Sequence variants of a minibinder against archaeal ribonuclease P protein component 1

The target is ribonuclease P protein component 1 from Archaea.

Target sequence: MEFNKKRLAISELIGLDVKIIESENRLNMGIKGKIIDETKNMFIIKTKETRKKIIKDQCVFEFKFNGKNIQINGKSLSVRPEERIKQR

Starting binder sequence: DPLEEFDEAFDVLLERARRLPASREERRQARQVAYLFLILLGEEGVFPENLRRLEEAVEELRRRTDSEDARRYYREMARAGRRFRRELERRLRQ

The two are predicted to dock like this:
């Protein structure tokens, strides 16, 4: 696993509540929790019960920010947090 | 490129959030909202509804903050978000 402390310091999505509203892996449907770590291809989401590794590009996510729901296709998130801006 | 100016605006706002003279938590929230705007800018087929919801989140941050510099920052971000949303709405009508 890559340098998690560095990624935590620069990941703008860590700490956000999230729900999986679509997934190619049906076992992921409805998973809800808080993003606690992020890599290029994955979120680590803490649910009430456990931590789950979720492949971003298999999912559509609903992020909750200040009570507002923002729906984002995980394919748009399949880069490192610090590299997203450079691709545009 | 018609959307390039919005990319530049939110990139500047994201960088400024890192240096806001505000609490660690407030700086984190400011970075999160600027980053969400940049993500929405990069999505194909972004819907103005997502932008409207994010604008409302920015207004909530502006109302809650005790920092004069942060209030100015959020006002600038909300203005940029509204301009981006209105440009998308204009294009969808074409």
């Amino acid at each position: 696993m890559e340098f998690n402390k560095k990624r935590l310091a620069i990941s703008e999505l860590i700490g956000l509540d999230v729900k999986i509203i679509e997934s190619e892996n049906r076992l992921n449907m409805g998973i809800k929790g808080k993003i606690i770590d992020e890599t290029k291809n994955m979120f680590i989401i803490k649910t009430k019960e456990t931590r789950k590794k979720i492949i971003k590009d298999q999912c559509v996510f609903e992020f909750k920010f200040n009570g507002k729901n923002i729906q984002i296709n995980g394919k748009s998130l399949s880069v490192r947090p610090e590299e997203r801006i450079k691709q545009r | 490129d018609p959307l390039e100016e919005f990319d530049e605006a939110f990139d500047v706002l994201l960088e400024r959030a890192r240096r806001l003279p505000a609490s660690r938590e407030e700086r984190r929230q400011a970075r999160q909202v600027a980053y969400l705007f940049l993500i929405l800018l990069g999505e194909e087929g972004v819907f103005p509804e997502n932008l409207r919801r994010l604008e409302e989140a920015v207004e909530e941050l502006r109302r809650r903050t005790d920092s004069e510099d942060a209030r100015r920052y959020y006002r600038e971000m909300a203005r940029a978000g509204r301009r981006f949303r209105r440009e998308l709405e204009r294009r969808l009508r074409q």

All structures, and the effect of every sequence change, are inferred by computation rather than measured.

The first variant modeled is D7→W/R28→I, and it appears to impair binding relative to the starting sequence, which serves as the initial working design. Binder D7, in helix 1, only grazes target R88, whereas R28, in helix 2, hydrogen-bonds to the backbone of target I14. The variant cannot be placed reliably on the target. An isoleucine side chain cannot donate that hydrogen bond, a plausible cost, although the bulky tryptophan may also contribute.

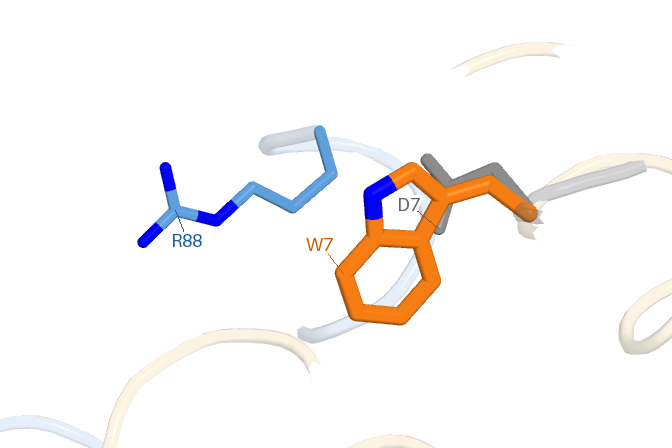
Binder edit D7→W near target R88, overlaid on the earlier design's pose, with the old side chain in gray, the new one in orange and target residues in blue. In every panel, a dashed line is a polar contact in that particular model; the text counts only contacts that most of the models share.

Here L36→T/L40→G is examined, and predicted binding is diminished. In the working design, these helix 2 leucines rest against target F65 and I70, respectively. No dependable pose emerges for the variant. Threonine is smaller and more polar than leucine, and glycine has no side chain and favors helices poorly, so the pair probably erodes the binder's nonpolar face.

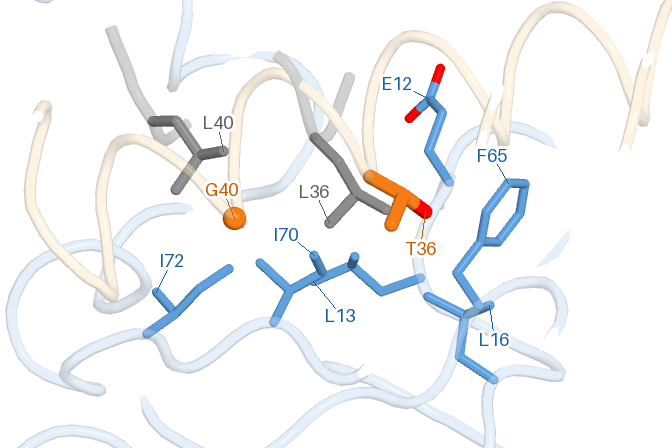
Binder edits L36→T/L40→G on the earlier design's pose, with target residues including F65, I70 and I72.

The L36→V/L40→M variant is predicted to bind less avidly than the working design. Both positions remain hydrophobic, yet the binding mode is again uncertain. This suggests that nonpolar character alone is insufficient opposite target F65 and I70, and that the shape or reach of leucine matters at one or both positions.

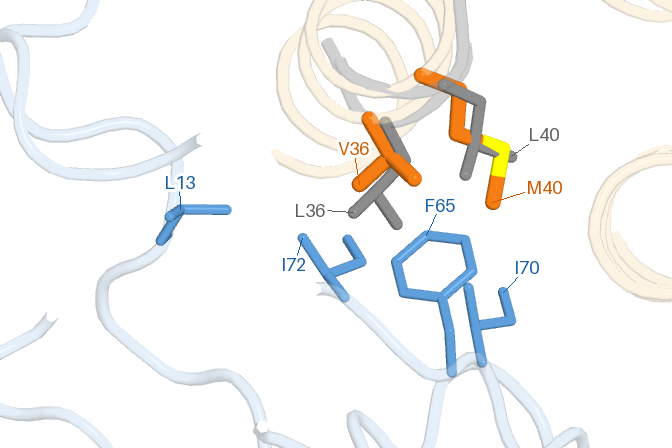
Binder edits L36→V/L40→M with target L13, F65, I70 and I72.

The A57→M/L61→A variant is set against the working design, and its computed binding is inferior. Binder A57 and L61, in helix 3, both lie against target F65. The edits reverse the arrangement of small and large side chains there, which could crowd one spot and leave a gap at the other, but the variant's placement is too uncertain to confirm either effect.

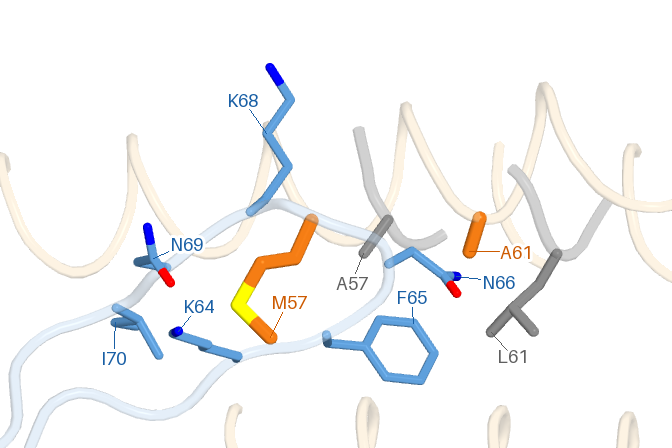
Binder edits A57→M/L61→A with target residues including F65, N66, K68 and I70.

On evaluation, the Q29→Y/E43→N binder is predicted to bind more weakly than the working design. Binder Q29, in helix 2, makes only marginal contact with target F65 and N66. Binder E43, in the loop after that helix, hydrogen-bonds to the backbone of target N73 and lies against S76. The new contacts are unresolved, so either the shorter reach of asparagine or the bulk of tyrosine could be responsible.

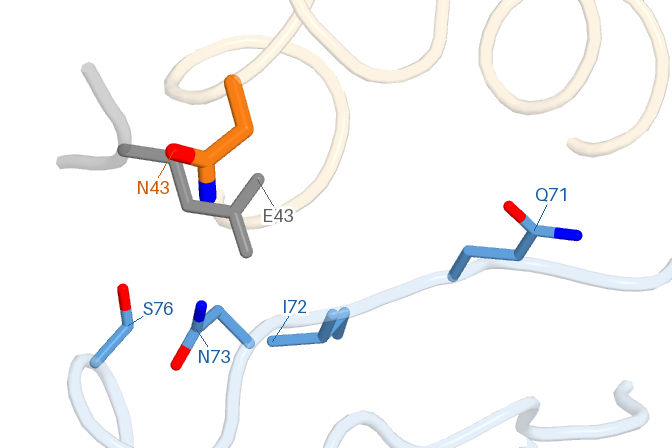
Binder edit E43→N on the earlier design's pose, with target Q71, I72, N73 and S76.

Modeled next is E43→P/L54→V, which appears to leave binding essentially unaffected. Proline gives up the contacts with target N73 and S76, but the neighboring binder E44 now meets target K75 and forms a backbone hydrogen bond to S76, which may compensate. In helix 3, V54 retains the contact that leucine makes with target I70. The edits are not carried forward.

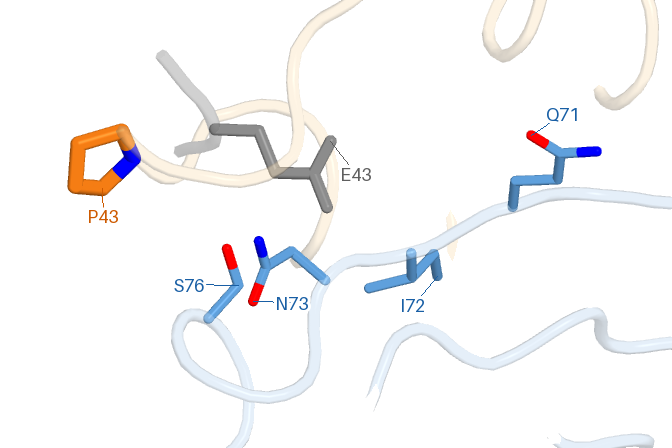
Binder edit E43→P with target Q71, I72, N73 and S76.

When E56→Q/L61→D is examined, predicted binding is about the same. At binder position 56, in helix 3, glutamine still lies along target K68 but loses the salt bridge. D61 exchanges packing against target F65 for a hydrogen bond to N66, and binder I39 gains contact with target R84. Gains and losses seem to balance, and the working design is retained.

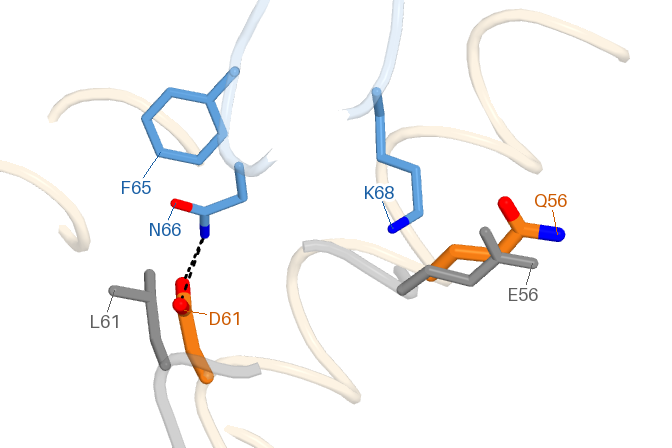
Binder edits E56→Q/L61→D with target F65, N66 and K68.

The L40→V/L54→A variant is expected to bind less avidly than the working design. The original leucines converge on target I70 from helices 2 and 3, and the variant has no well-defined pose. Since valine at position 54 is tolerated alongside E43→P, the likely cause is the deeper truncation to alanine, the loss of binder L40, or both.

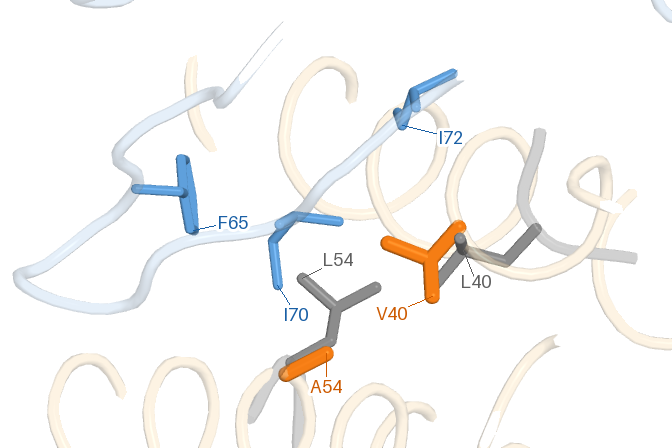
Binder edits L40→V/L54→A on the earlier design's pose, with target F65, I70 and I72.

Set against the working design, A57→V/L61→F shows inferior predicted binding. Both edits enlarge binder side chains that already touch target F65, and β-branched valine is also less suited to a helix than alanine. Crowding around the target's aromatic ring is a reasonable inference, though there is no reliable pose in which to check it.

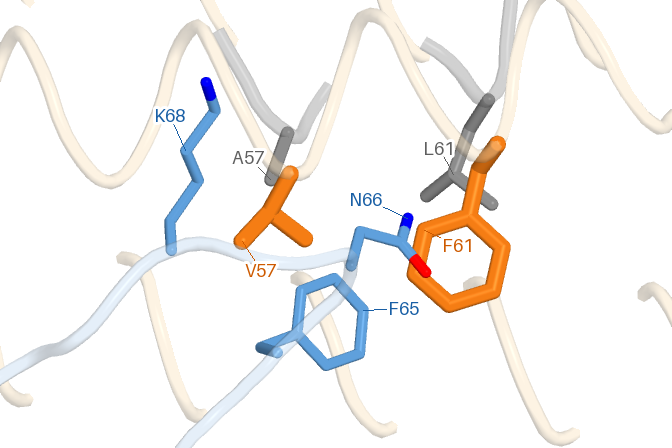
Binder edits A57→V/L61→F on the earlier design's pose, with target F65, N66 and K68.

Evaluation of E43→R/L61→T gives a binder predicted to bind about as strongly as the working design. R43 loses the glutamate's contacts with target N73 and S76 and brings a like charge near target R88. T61 hydrogen-bonds to target N66 in place of packing on F65. Binder Q32 and L36 also lose contact with target F65, while A57 gains contact with target K68. The contacts do not readily explain why these losses cost so little. Neither edit is kept.

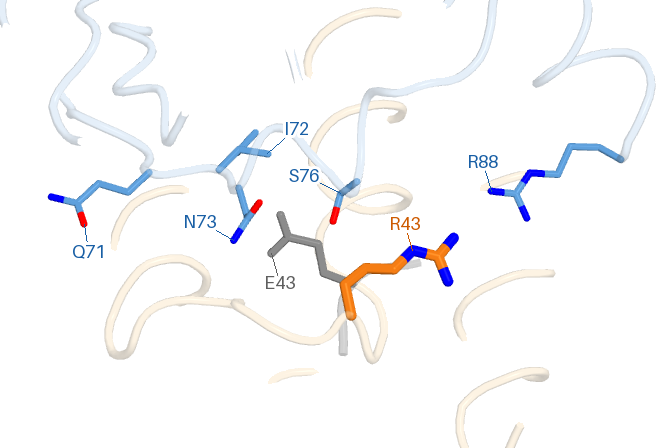
Binder edit E43→R with target residues including N73, S76 and R88.

What is modeled in this case is D11→R/E43→T, and it appears to enhance binding. In helix 1, D11 only brushes target I85, and R11 has no persistent contact. T43 stays against target S76 and hydrogen-bonds to it, replacing the bond to the N73 backbone. Binder L40 and R53 gain packing against target I72 and I70, respectively. A compact, neutral loop residue may let the binder settle along this target strand, but the effects of the two edits cannot be separated. This variant becomes the working design.

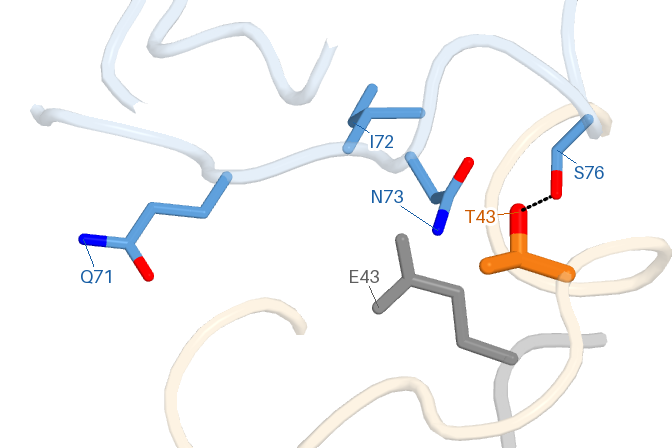
Binder edit E43→T with target Q71, I72, N73 and S76.

Here D7→R/T43→Q is examined, and computed binding is enhanced. Neither residue at binder position 7 holds a steady target contact in this comparison. Q43 trades the hydrogen bond to target S76 for one to the N73 backbone and packs against both I72 and S76. Binder Q32 picks up packing with target E12, while L40 loses target I72. Glutamine offers the reach of glutamate without its charge, which may suit this site, although R7 could contribute indirectly. Both edits are carried forward.

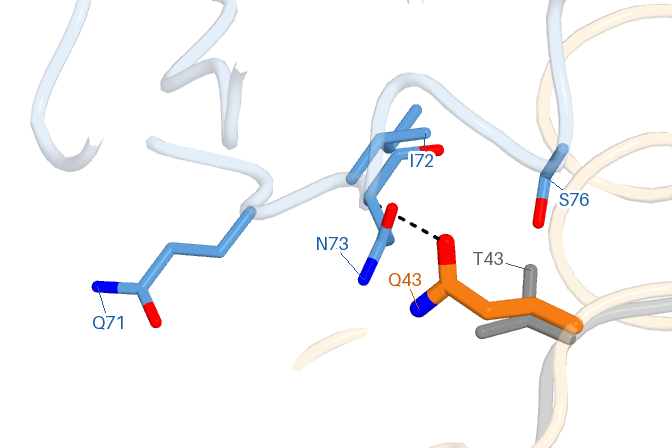
Binder edit T43→Q, with the old binder overlaid on the new pose beside target Q71, I72, N73 and S76.

The Y35→L/L38→F variant is predicted to bind far more avidly than the working design. In helix 2, Y35 lies against target E12, L13 and P81, and leucine keeps E12 and L13 while meeting R84 in place of P81. Binder L38 has no stable contact, whereas F38 reaches target I85. Binder R28 adds hydrogen bonds to the backbone of target L8 and S11, and Q29 adds one to target N66, although I39 loses target L13. Shifting aromatic bulk one turn along the helix may improve how the whole helix seats. The pair enters the working design.

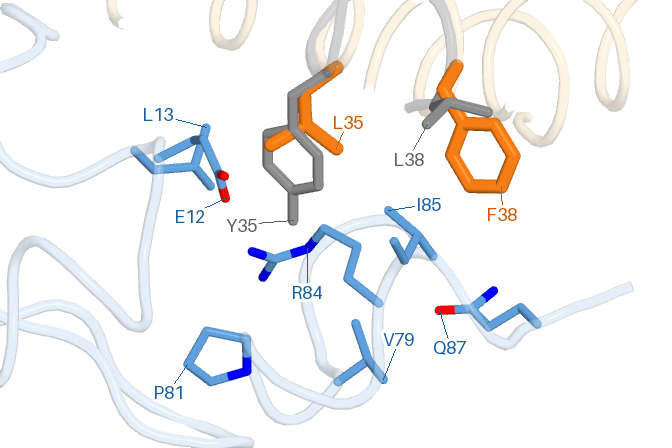
Binder edits Y35→L/L38→F with target residues including E12, L13, P81, R84 and I85.

The L40→F/A57→M variant is compared with the working design, and its predicted binding is far inferior. F40 extends from target I70 to I72, and M57 extends from target F65 to K68 and I70. Elsewhere, however, binder Q29 loses its hydrogen bond to target N66, and Q32 and I39 lose their packing against target L16 and I72, respectively. The larger side chains may prop the surfaces apart, gaining local contact at the expense of the overall fit.

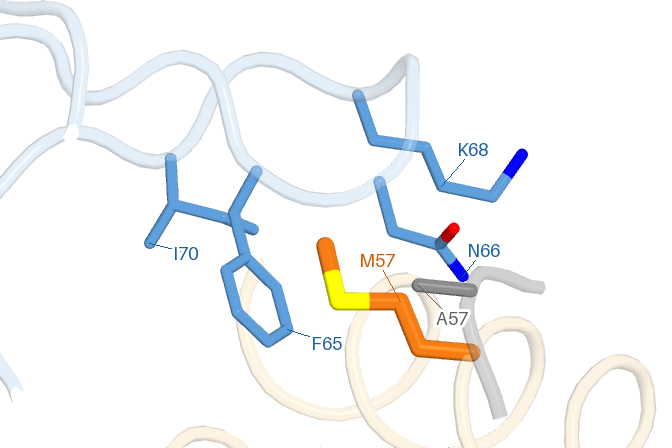
Binder edit A57→M with target F65, N66, K68 and I70.

On evaluation, the R28→H/L35→Q binder is predicted to bind far more weakly than the working design. H28 still touches target E12 but lacks the arginine's hydrogen bonds to the backbone of L8, S11 and I14. Q35 keeps target E12 and R84 but loses L13, which binder I39 now contacts, and the bond from binder Q29 to target N66 disappears. Histidine is probably too short to replace arginine, and a polar amide may be a poor neighbor for target L13.

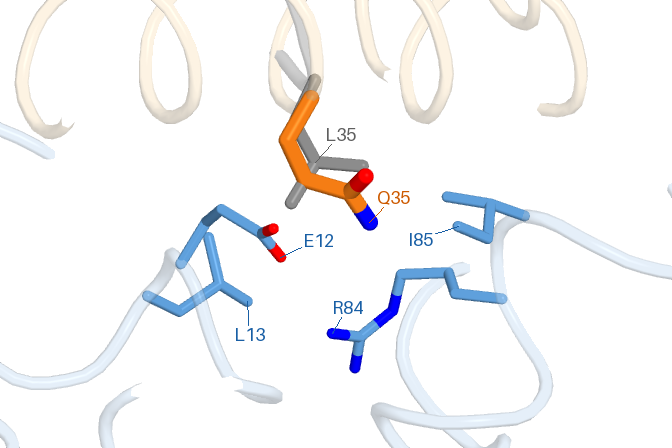
Binder edit L35→Q with target E12, L13, R84 and I85.

The variant modeled here is R7→K/L40→Y, and it appears to impair binding severely. Binder R7 is at the fringe of target Q87 and R88, whereas K7 lies against R88 and hydrogen-bonds to its backbone. Y40 gives up the leucine's packing against target I70 and only skims Q71 and I72, and binder R53 loses its hydrogen bond to target Q71. The contacts point to a poorly fitting tyrosine as the likelier cause, though neither edit is tested alone.

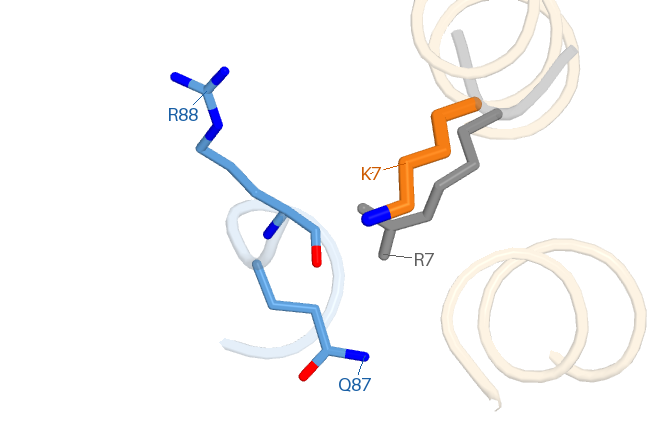
Binder edit R7→K with target Q87 and R88.

When Q32→L/E56→W is examined, predicted binding is greatly diminished. In helix 2, L32 preserves packing against target E12, L16 and F65 but cannot make the glutamine's hydrogen bond to the E12 backbone. W56 replaces the salt bridge to target K68 with packing on N66 and K68, and binder R53 also meets K68. Binder R28 loses its bonds to the backbone of target L8 and S11, as does R11 with target Q87. Because the salt bridge is dispensable in the earlier E56→Q/L61→D variant, the missing Q32 amide or the tryptophan's bulk is the more plausible explanation.

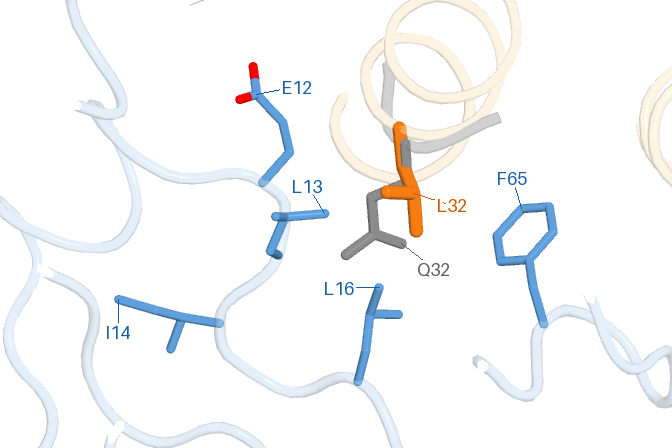
Binder edit Q32→L with target E12, L13, I14, L16 and F65.

The V46→P/R53→E variant is expected to bind less avidly than the working design. Binder loop position 46 has no lasting target contact with either residue. In helix 3, E53 keeps a hydrogen bond to the backbone of target N69 and touches K68, but lacks the arginine's packing on I70 and hydrogen bond to Q71. New packing between binder N50 and target Q71 apparently does not compensate, and proline may also constrain the loop unfavorably.

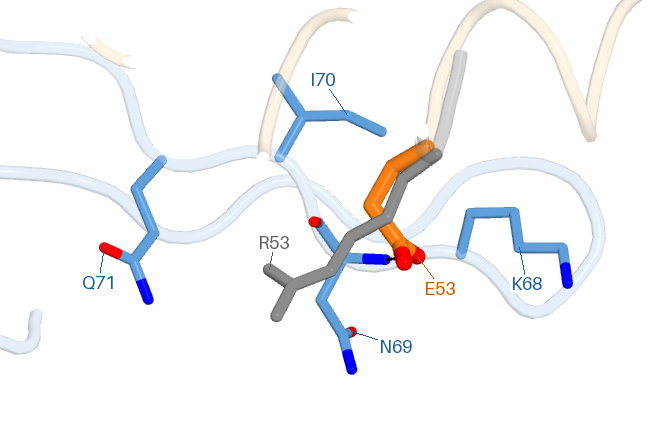
Binder edit R53→E with target K68, N69, I70 and Q71.

The best design overall carries D7→R/D11→R/Y35→L/L38→F/E43→Q relative to the start. Its interface is modeled with confidence, and it is predicted to bind far better than the starting sequence.

Final binder sequence: DPLEEFREAFRVLLERARRLPASREERRQARQVALLFFILLGQEGVFPENLRRLEEAVEELRRRTDSEDARRYYREMARAGRRFRRELERRLRQ

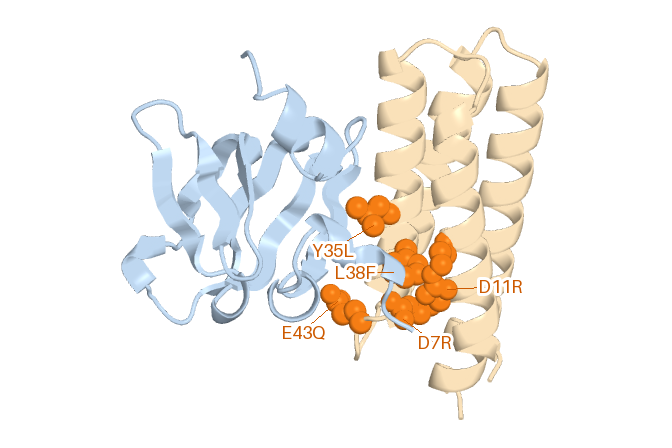
The whole final complex, with the target in pale blue, the binder in pale orange and the side chains that differ from the start as orange spheres.

The predictions favor a binder with a closely fitted nonpolar center bordered by hydrogen bonds to the target backbone, although the paired edits make each single-position preference an inference. At the center, binder V33, L36, A57 and L61 surround target F65, binder L40 and L54 cover target I70, and binder I39 meets target I72, L77 and R84. Leucine at positions 36 and 40 and alanine at 57 are preferred, since every variant that replaces one of them ranks lower. The largest predicted gain comes from leucine at 35 together with phenylalanine at 38, which engage target L13, R84 and I85.

Around this center, the predictions favor long polar side chains that can reach the target's main chain. Binder R28 bonds to target L8, S11 and I14, binder Q32 to target E12, binder Q43 to target N73, and binder R53 to target N69. Position 43 accepts several residues, with glutamine present in the best design, and position 61 tolerates aspartate or threonine that bonds to target N66. The arginines at binder positions 7 and 11 accompany gains, but their own contributions are unresolved. The changes to avoid are those that shrink the central leucines, add bulk at positions 40 and 57, or exchange the hydrogen-bond donors at 28 and 32 for shorter or nonpolar side chains.